# Mutations in a minibinder against a Streptomyces primase/polymerase domain protein

The target was the DNA primase/polymerase bifunctional N-terminal domain-containing protein from Streptomyces.

Target sequence (possibly one domain of the protein): MWIAPSWSRYATDGILIAMTSKKHPEWVPSAGHQLHLTGIHFDAIRLRGVRGEAVLHHLGTLTEGEPGPVVREIAGSRWTYFLIPPGSSKEYDWPPGARCFGPAARDQYVGIPAPDGNTYPLSWRCGAPQEGEFVDVELLYGLVMAQLAPDRLGEDRTT

Starting binder sequence: MTAEEFIQSLPKYYTTPERAEGFEDFMWGVNEGEIPLPADDEELTDAEIERLMAEFAKSIAKFEQ

Predicted complex (target, then binder):
């Protein structure tokens, strides 16, 4: 069946739904932002400003513009939080400068912004996640090691 | 109220960079264990609430100039 142009309300929803589905997980608030315990719905890796932006840039390159859910804080220390599957942070030995928020004996909290609206000082850098969407932990680990522990990855220069 | 409810109830009005930094200083203290907080489902005593609010106010004041 020939489908009218995609601007039509009569487009076949079944086919287009797979392309345009935008269901966010229940832990993404509808407005403002909300603090969440880590290790339940997600783990997080926190990097400081410039290093966080460098890692995000490379992650975006490797994923062709789809790095996954990344929260940026634009006040204070300008943290960047990479959201990964719950429990997955413990599978790697993160270097100094990469703060790991996962399942822990002491409860830890990370702020999660709504998809849009006024969420200052937090925002999604690459859009709020769909259900089950996370940053690729193995890719993230490799990039973090390259940025923060260069001799681990055979860095190209420096002396 | 529970520890999680207390955390959720904290003012989220970050009207200036200084207030946002103070809020993050308090949360850093909680997340690193410098500011004791019971498990998320435990009820806070009135004394615990008073102490936590004082710590929050101290963190906020640290960055207001």
């Amino acid at each position: 069946m020939w489908i009218a142009p995609s601007w039509s309300r009569y487009a076949t929803d079944g086919i287009l739904i797979a392309m345009t589905s935008k269901k966010h997980p229940e832990w993404v608030p509808s407005a403002g932002h909300q603090l969440h315990l880590t290790g339940i719905h997600f783990d997080a890796i926190r990097l400081r400003g410039v290093r966080g932006e460098a890692v995000l840039h490379h992650l975006g390159t490797l994923t062709e513009g789809e790095p996954g859910p990344v929260v940026r804080e634009i006040a204070g220390s300008r943290w960047t939080y990479f959201l990964i599957p719950p429990g997955s942070s413990k599978e790697y030995d993160w270097p100094p400068g990469a703060r790991c928020f996962g399942p822990a004996a002491r409860d830890q909290y990370v702020g999660i912004p709504a998809p849009d609206g006024n969420t200052y000082p937090l925002s999604w850098r690459c859009g709020a996640p769909q259900e089950g969407e996370f940053v690729d932990v193995e890719l993230l680990y490799g990039l973090v090691m390259a940025q923060l522990a260069p001799d681990r990855l055979g860095e190209d220069r420096t002396t | 109220m529970t520890a999680e409810e207390f955390i959720q109830s904290l003012p989220k009005y970050y009207t200036t960079p200084e207030r946002a930094e103070g809020f993050e200083d308090f949360m850093w203290g909680v997340n690193e264990g410098e500011i004791p907080l019971p498990a998320d489902d435990e009820e806070l005593t009135d004394a615990e609430i008073e102490r936590l609010m004082a710590e929050f106010a101290k963190s906020i004041a640290k960055f207001e100039q």

Every structure and every effect on binding described here was predicted by computation, not measured.

## Trial 1: E4L

E4L, in the binder's first helix, ranked about the same as the starting design, which remained the parent. Glutamate and leucine both only grazed target Tyr109, so the added hydrophobic surface probably had little to bury against.

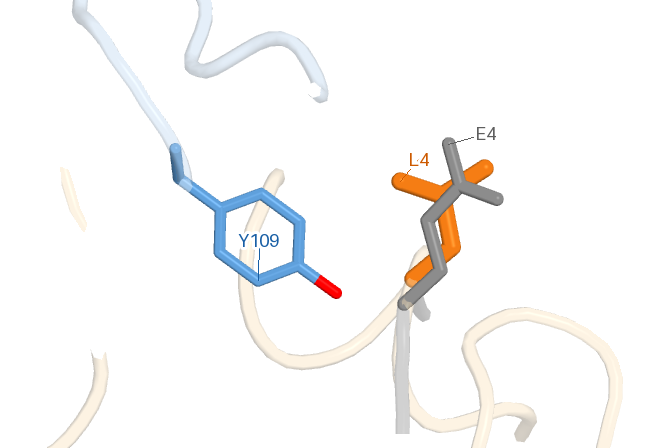
E4L beside target Tyr109, with the old side chain in gray, the new one in orange and the target in blue. Here and below, any dashes link polar atoms that lie close in one sampled model; the text follows the consensus of the predictions, so the two can differ.

## Trial 2: I7M

Predicted affinity increased with I7M, and this variant became the parent. Both side chains reached from the first helix to target Leu35 and Tyr109. Elsewhere, binder Gln8 lost its hydrogen bond to the target's Leu35 backbone. The contacts did not explain the gain.

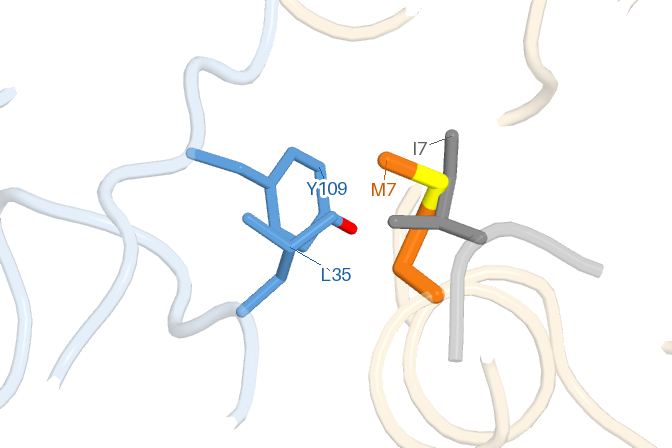
I7M with target Leu35 and Tyr109.

## Trial 3: E24I

E24I, in the second helix, ranked worse than the parent. Binder Glu24 had sat near the like charge of target Glu73, but had also hydrogen-bonded to target Ser77 and Trp79. Isoleucine lay against target Glu73, Pro121 and Leu122. In this parent, the new packing and relief of repulsion apparently did not repay the lost bonds.

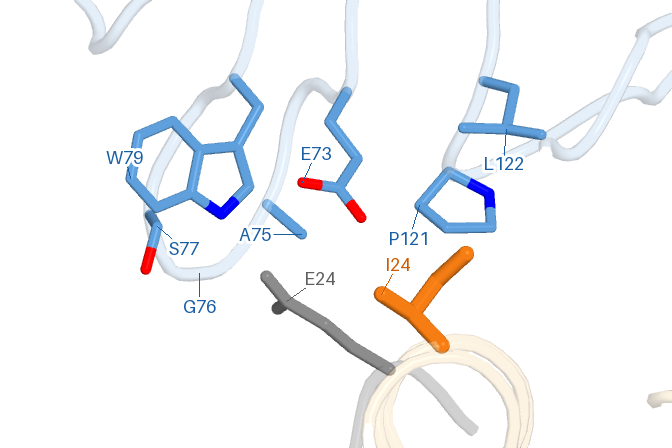
E24I among target Glu73, Ser77, Trp79, Pro121 and Leu122.

## Trial 4: D40A

The loop mutation D40A ranked better and was carried forward. Alanine kept both the contact with target Leu37 and the backbone hydrogen bond to target Asp107, while removing a negative charge from beside that aspartate. Less repulsion, with the useful contacts intact, was the likely benefit.

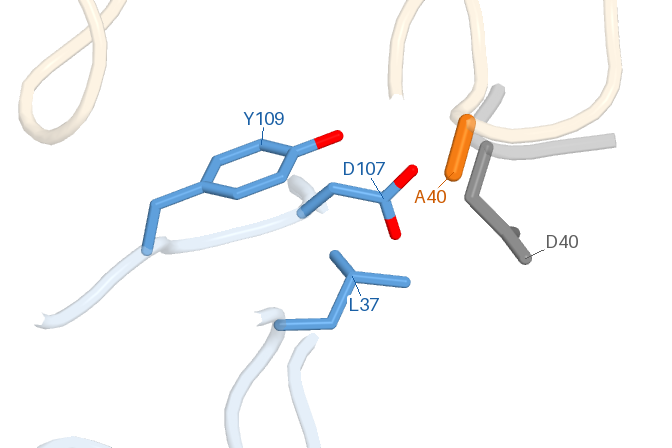
D40A near target Leu37, Asp107 and Tyr109.

## Trial 5: E32W

With E32W, predicted affinity decreased sharply. Glu32, in the binder's second helix, had formed a salt bridge with target Arg99. Tryptophan instead rested against target Arg99 and Phe101, the binder shifted, and its Asn31 lost contact with Phe101. Aromatic bulk seemed a poor substitute for the charge pair.

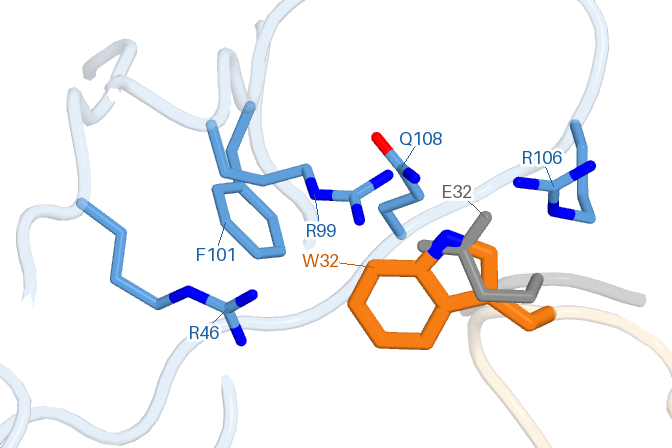
E32W with target Arg46, Arg99 and Phe101.

## Trial 6: E24I

E24I, now made in the parent carrying Ala40, left the ranking essentially unchanged and was not kept. The position exchanged hydrogen bonds to target Ser77, and its proximity to Glu73, for nonpolar contact with target Pro121 and Leu122. Binder Glu21 gained a hydrogen bond to target Tyr120, while binder Met7 left target Leu35. Gains and losses may have cancelled.

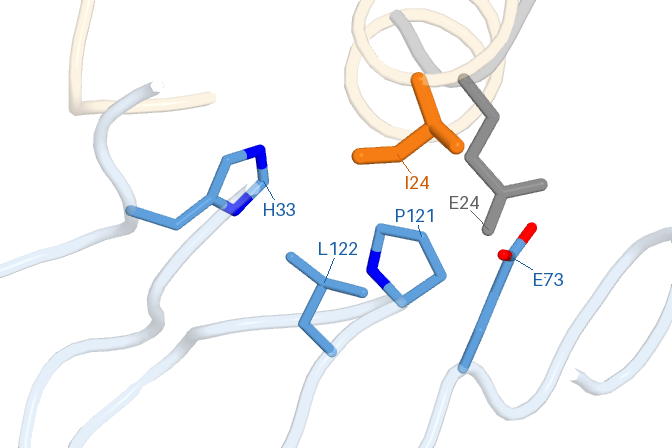
E24I near target His33, Glu73, Pro121 and Leu122, with the old binder laid onto the new pose.

## Trial 7: N31E and E32D

Together, N31E and E32D ranked far worse. Binder Asn31 had hydrogen-bonded to the backbone of target Tyr109; glutamate gave up that bond and formed salt bridges with target Arg46 and Arg99. Next door, the shorter Asp32 lost the bridge to Arg99 and only brushed target Arg106. The new charge pairs evidently did not compensate, though neither mutation could be blamed alone.

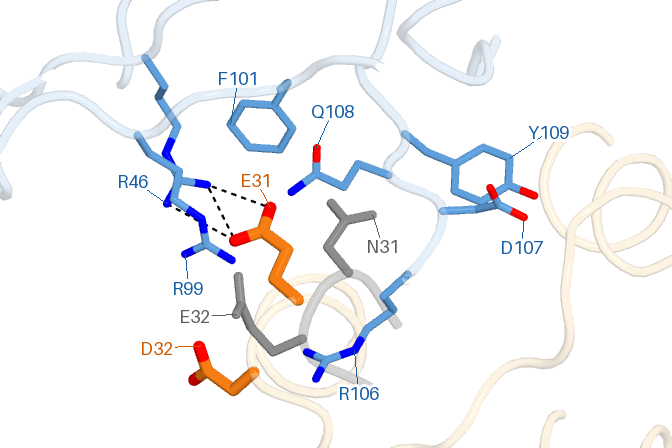
N31E and E32D with target Arg46, Arg99, Phe101, Arg106 and Tyr109.

## Trial 8: M7I

The reversion M7I made no appreciable difference to predicted affinity, so methionine stayed. Isoleucine touched the same target residues, Leu35 and Tyr109, and binder Gln8 regained its bond to the Leu35 backbone. Methionine's earlier advantage thus appeared to depend on the rest of the design.

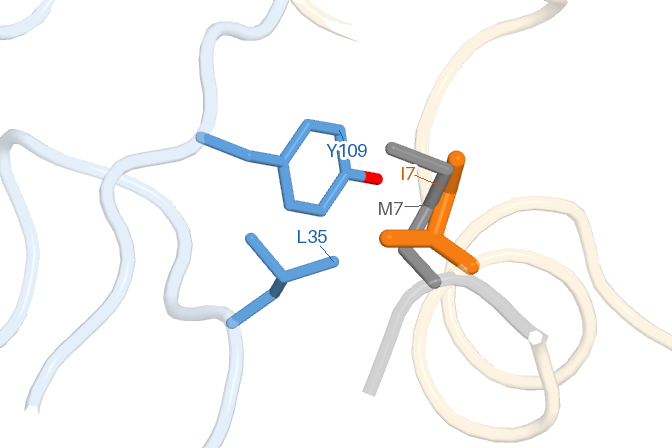
M7I beside target Leu35 and Tyr109.

## Trial 9: E24K

Reversing a charge with E24K decreased predicted affinity. Lysine made a salt bridge with target Glu73, but the hydrogen bonds to target Ser77 disappeared, and binder Met27 lost contact with target Tyr109. Those losses may have outweighed the benefit of turning repulsion into attraction.

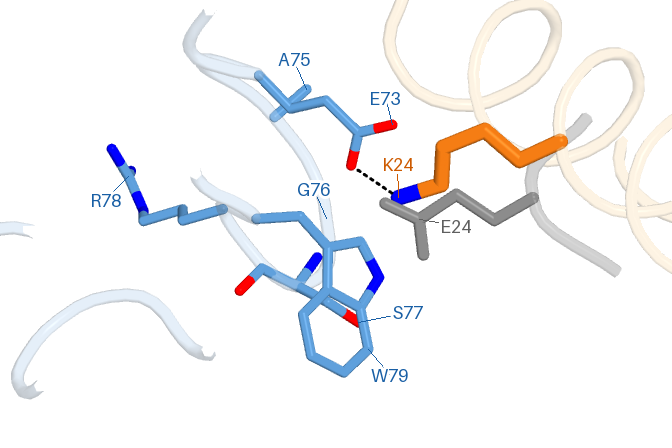
E24K with target Glu73, Gly76, Ser77 and Trp79.

## Trial 10: P11Y

P11Y ranked far below the parent. Pro11, in the binder's first helix, had rested against target His33. The variant could not be placed reliably on the target, so its contacts were unknown. A ring too large for the available space was one possible cause.

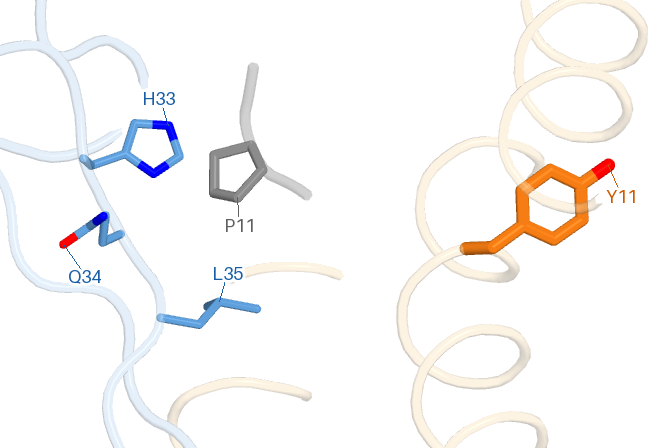
P11Y near target His33, Gln34 and Leu35, with the variant laid onto the earlier design's pose.

## Trial 11: G33Y

The G33Y variant ranked roughly level with the parent and was set aside. Glycine in this binder loop had scarcely reached target Arg106. Tyrosine lay along target Arg106 and Gln108, hydrogen-bonding to the backbone of the first and also to the second. The extra contacts brought no evident advantage.

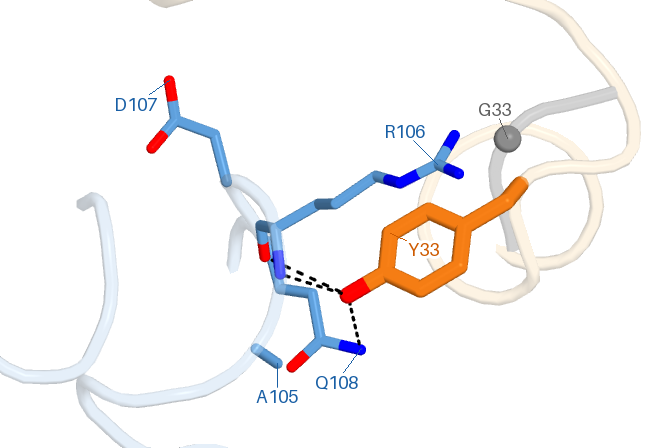
G33Y with target Arg106 and Gln108.

## Trial 12: L37F

Predicted affinity decreased with L37F in the binder's loop. Leucine and phenylalanine both leaned on target Tyr109, so the contacts gave no clear reason. The larger, flat ring may have fitted that surface less well.

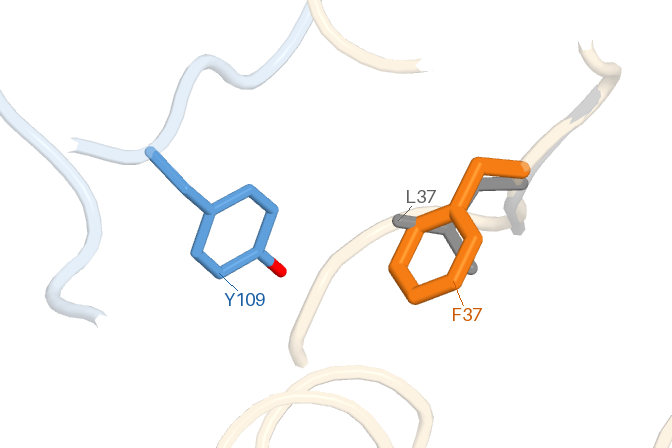
L37F against target Tyr109.

## Trial 13: E4W

E4W had little effect on the ranking and was not retained. Glutamate had only skimmed target Leu37 and Tyr109, whereas tryptophan settled against Leu37. Elsewhere, binder Gln8 gained a hydrogen bond to the target's Leu35 backbone, and binder Glu24 lost one to target Ser77. As with leucine, position 4 seemed to matter little.

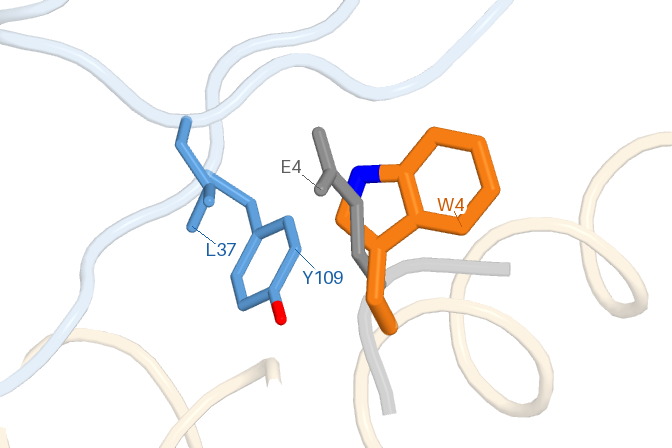
E4W near target Leu37 and Tyr109.

## Trial 14: W28H

W28H, in the second helix, ranked better and gave the new parent. Tryptophan had made only marginal contact with target Arg46, and histidine had no consistent partner on the target. Direct contacts did not account for the improvement.

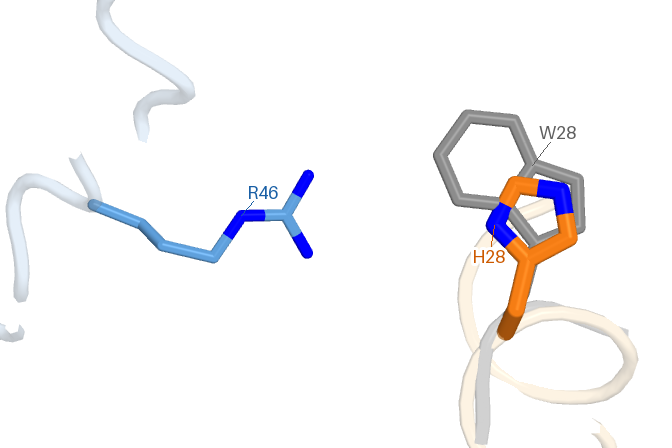
W28H near target Arg46.

## Trial 15: E24H

A large decrease in predicted affinity followed E24H. Histidine met target Pro121 and Leu122 but lacked glutamate's hydrogen bonds to target Ser77 and Trp79. Binder Pro11, Met27 and Asn31 also lost contact with target Leu35, Tyr109 and Phe101, respectively, suggesting a disturbance that spread across the interface.

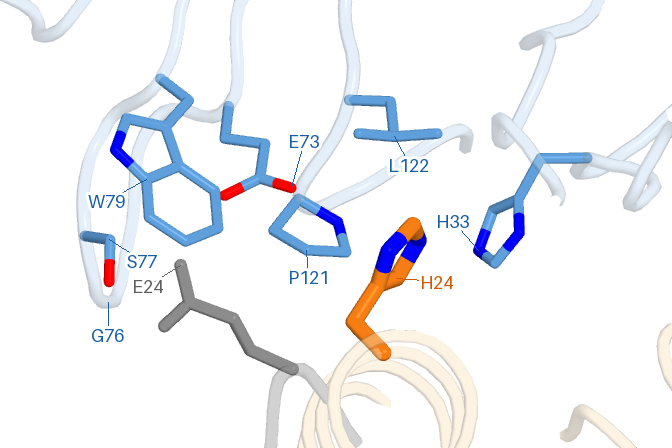
E24H among target Glu73, Ser77, Trp79, Pro121 and Leu122.

## Trial 16: P38G

P38G ranked worse than the parent. Neither residue at this binder loop position did more than graze target Asp107. Proline restricts a backbone and glycine frees it, so the cost may have come from loosening the loop that carried binder Leu37 and Ala40.

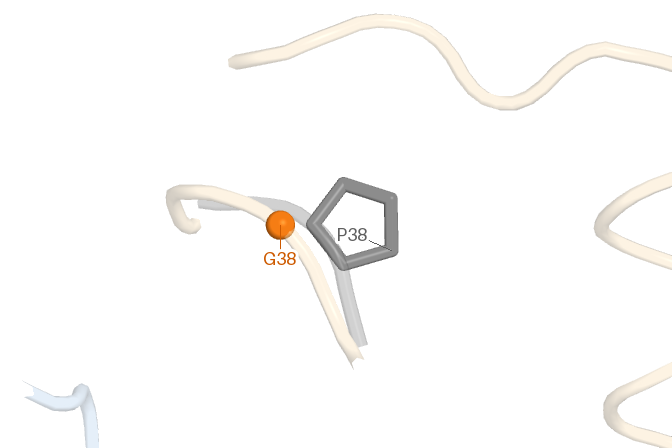
P38G, with no target residue close enough to be drawn.

## Trial 17: P11I and F23V

Combining P11I with F23V increased predicted affinity, and both were carried forward. Binder Ile11 kept proline's contacts with target His33, Gln34 and Leu35. In the second helix, Val23 lost phenylalanine's contact with target Leu35 and found no lasting replacement. Binder Gln8 gained hydrogen bonds to target Gln34 and the backbones of His33 and Leu35. The first helix may have seated better along this strand, but the two mutations' contributions could not be separated.

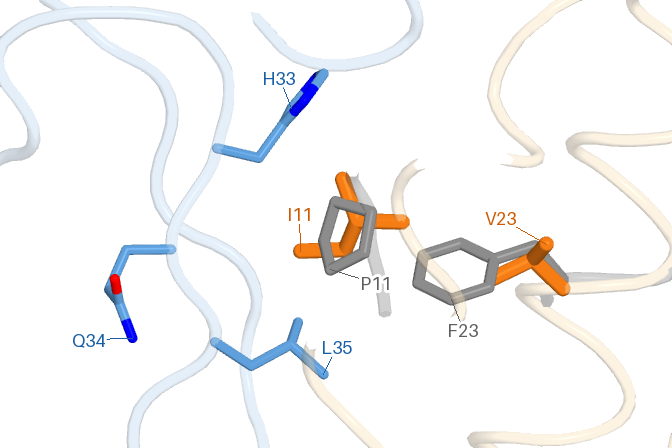
P11I and F23V with target His33, Gln34 and Leu35.

## Trial 18: E21R and E24I

The pair E21R and E24I ranked better and entered the parent. In the second helix, Glu21 had touched target Gly76, whereas arginine lay against target Ala75, Tyr120 and Pro121. Position 24 moved from target Glu73 to His33, Pro121 and Leu122. The binder shifted, restoring its Met7 contact with target Leu35 and rearranging the hydrogen bonds of its Gln8.

Glu24 had already lost its bonds to target Ser77 and Trp79 in the preceding parent, which may have made it cheaper to replace. Neither mutation could take sole credit.

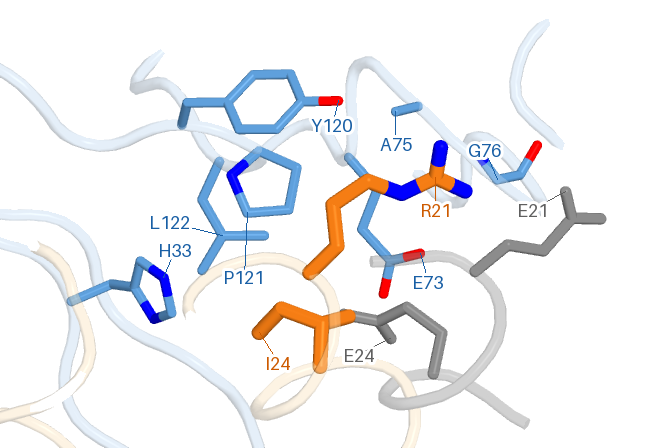
E21R and E24I with target His33, Glu73, Ala75, Tyr120, Pro121 and Leu122.

## Trial 19: N31A

Predicted affinity decreased steeply with N31A, and the parent was kept. Alanine preserved the backbone hydrogen bond to target Arg99 and touched target Phe101, but could not reproduce asparagine's bond to the target's Tyr109 backbone. That bond had also vanished in the variant containing N31E, suggesting that it was an important anchor.

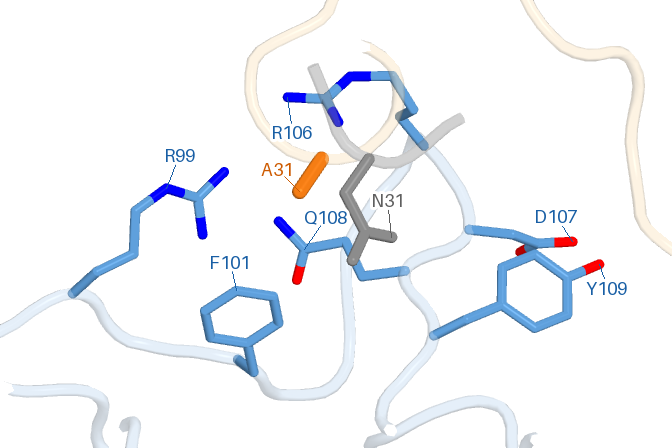
N31A near target Arg99, Phe101 and Tyr109.

## The best design and what the predictions favored

The best design came from trial 18 and carried I7M, P11I, E21R, F23V, E24I, W28H and D40A. It ranked far better than the start, and its interface was predicted with confidence.

Final binder sequence: MTAEEFMQSLIKYYTTPERARGVIDFMHGVNEGEIPLPAADEELTDAEIERLMAEFAKSIAKFEQ

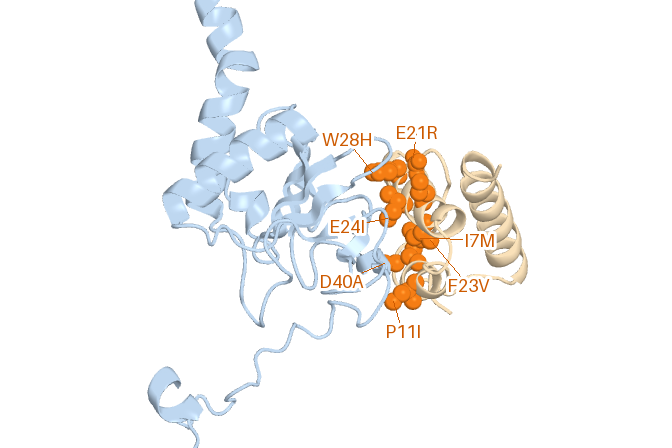
The whole final complex, with the target in pale blue, the binder in pale orange and side chains that differ from the start as orange spheres.

The predictions favored nonpolar side chains of moderate size around target Leu35 and Tyr109. In the final model, binder Met7 and Met27 touched both, Val30 and Leu37 met Tyr109, and Val23 now reached target His33 and Leu35. Binder Ile11 lay against target Pro29, His33 and Gln34. Arg21 and Ile24 covered a second patch, around target Tyr120, Pro121 and Leu122. They were favored as a pair, whereas isoleucine alone had not helped in earlier parents.

The favored polar anchors were binder Asn31, bonded to the target's Tyr109 backbone, and binder Glu32, paired with target Arg46 and Arg99. Neutral alanine was preferred to aspartate at binder position 40, near target Asp107. Histidine was preferred to tryptophan at 28, where it hydrogen-bonded to target Glu73 in the final model.

The predictions argued against replacing binder Asn31 or Glu32, and against tyrosine at 11, lysine or histidine at 24, phenylalanine at 37 and glycine at 38. Added contacts at 4 and 33 made little difference. Overall, they favored keeping the polar anchors within well-fitted aliphatic packing over adding aromatic bulk or new salt bridges.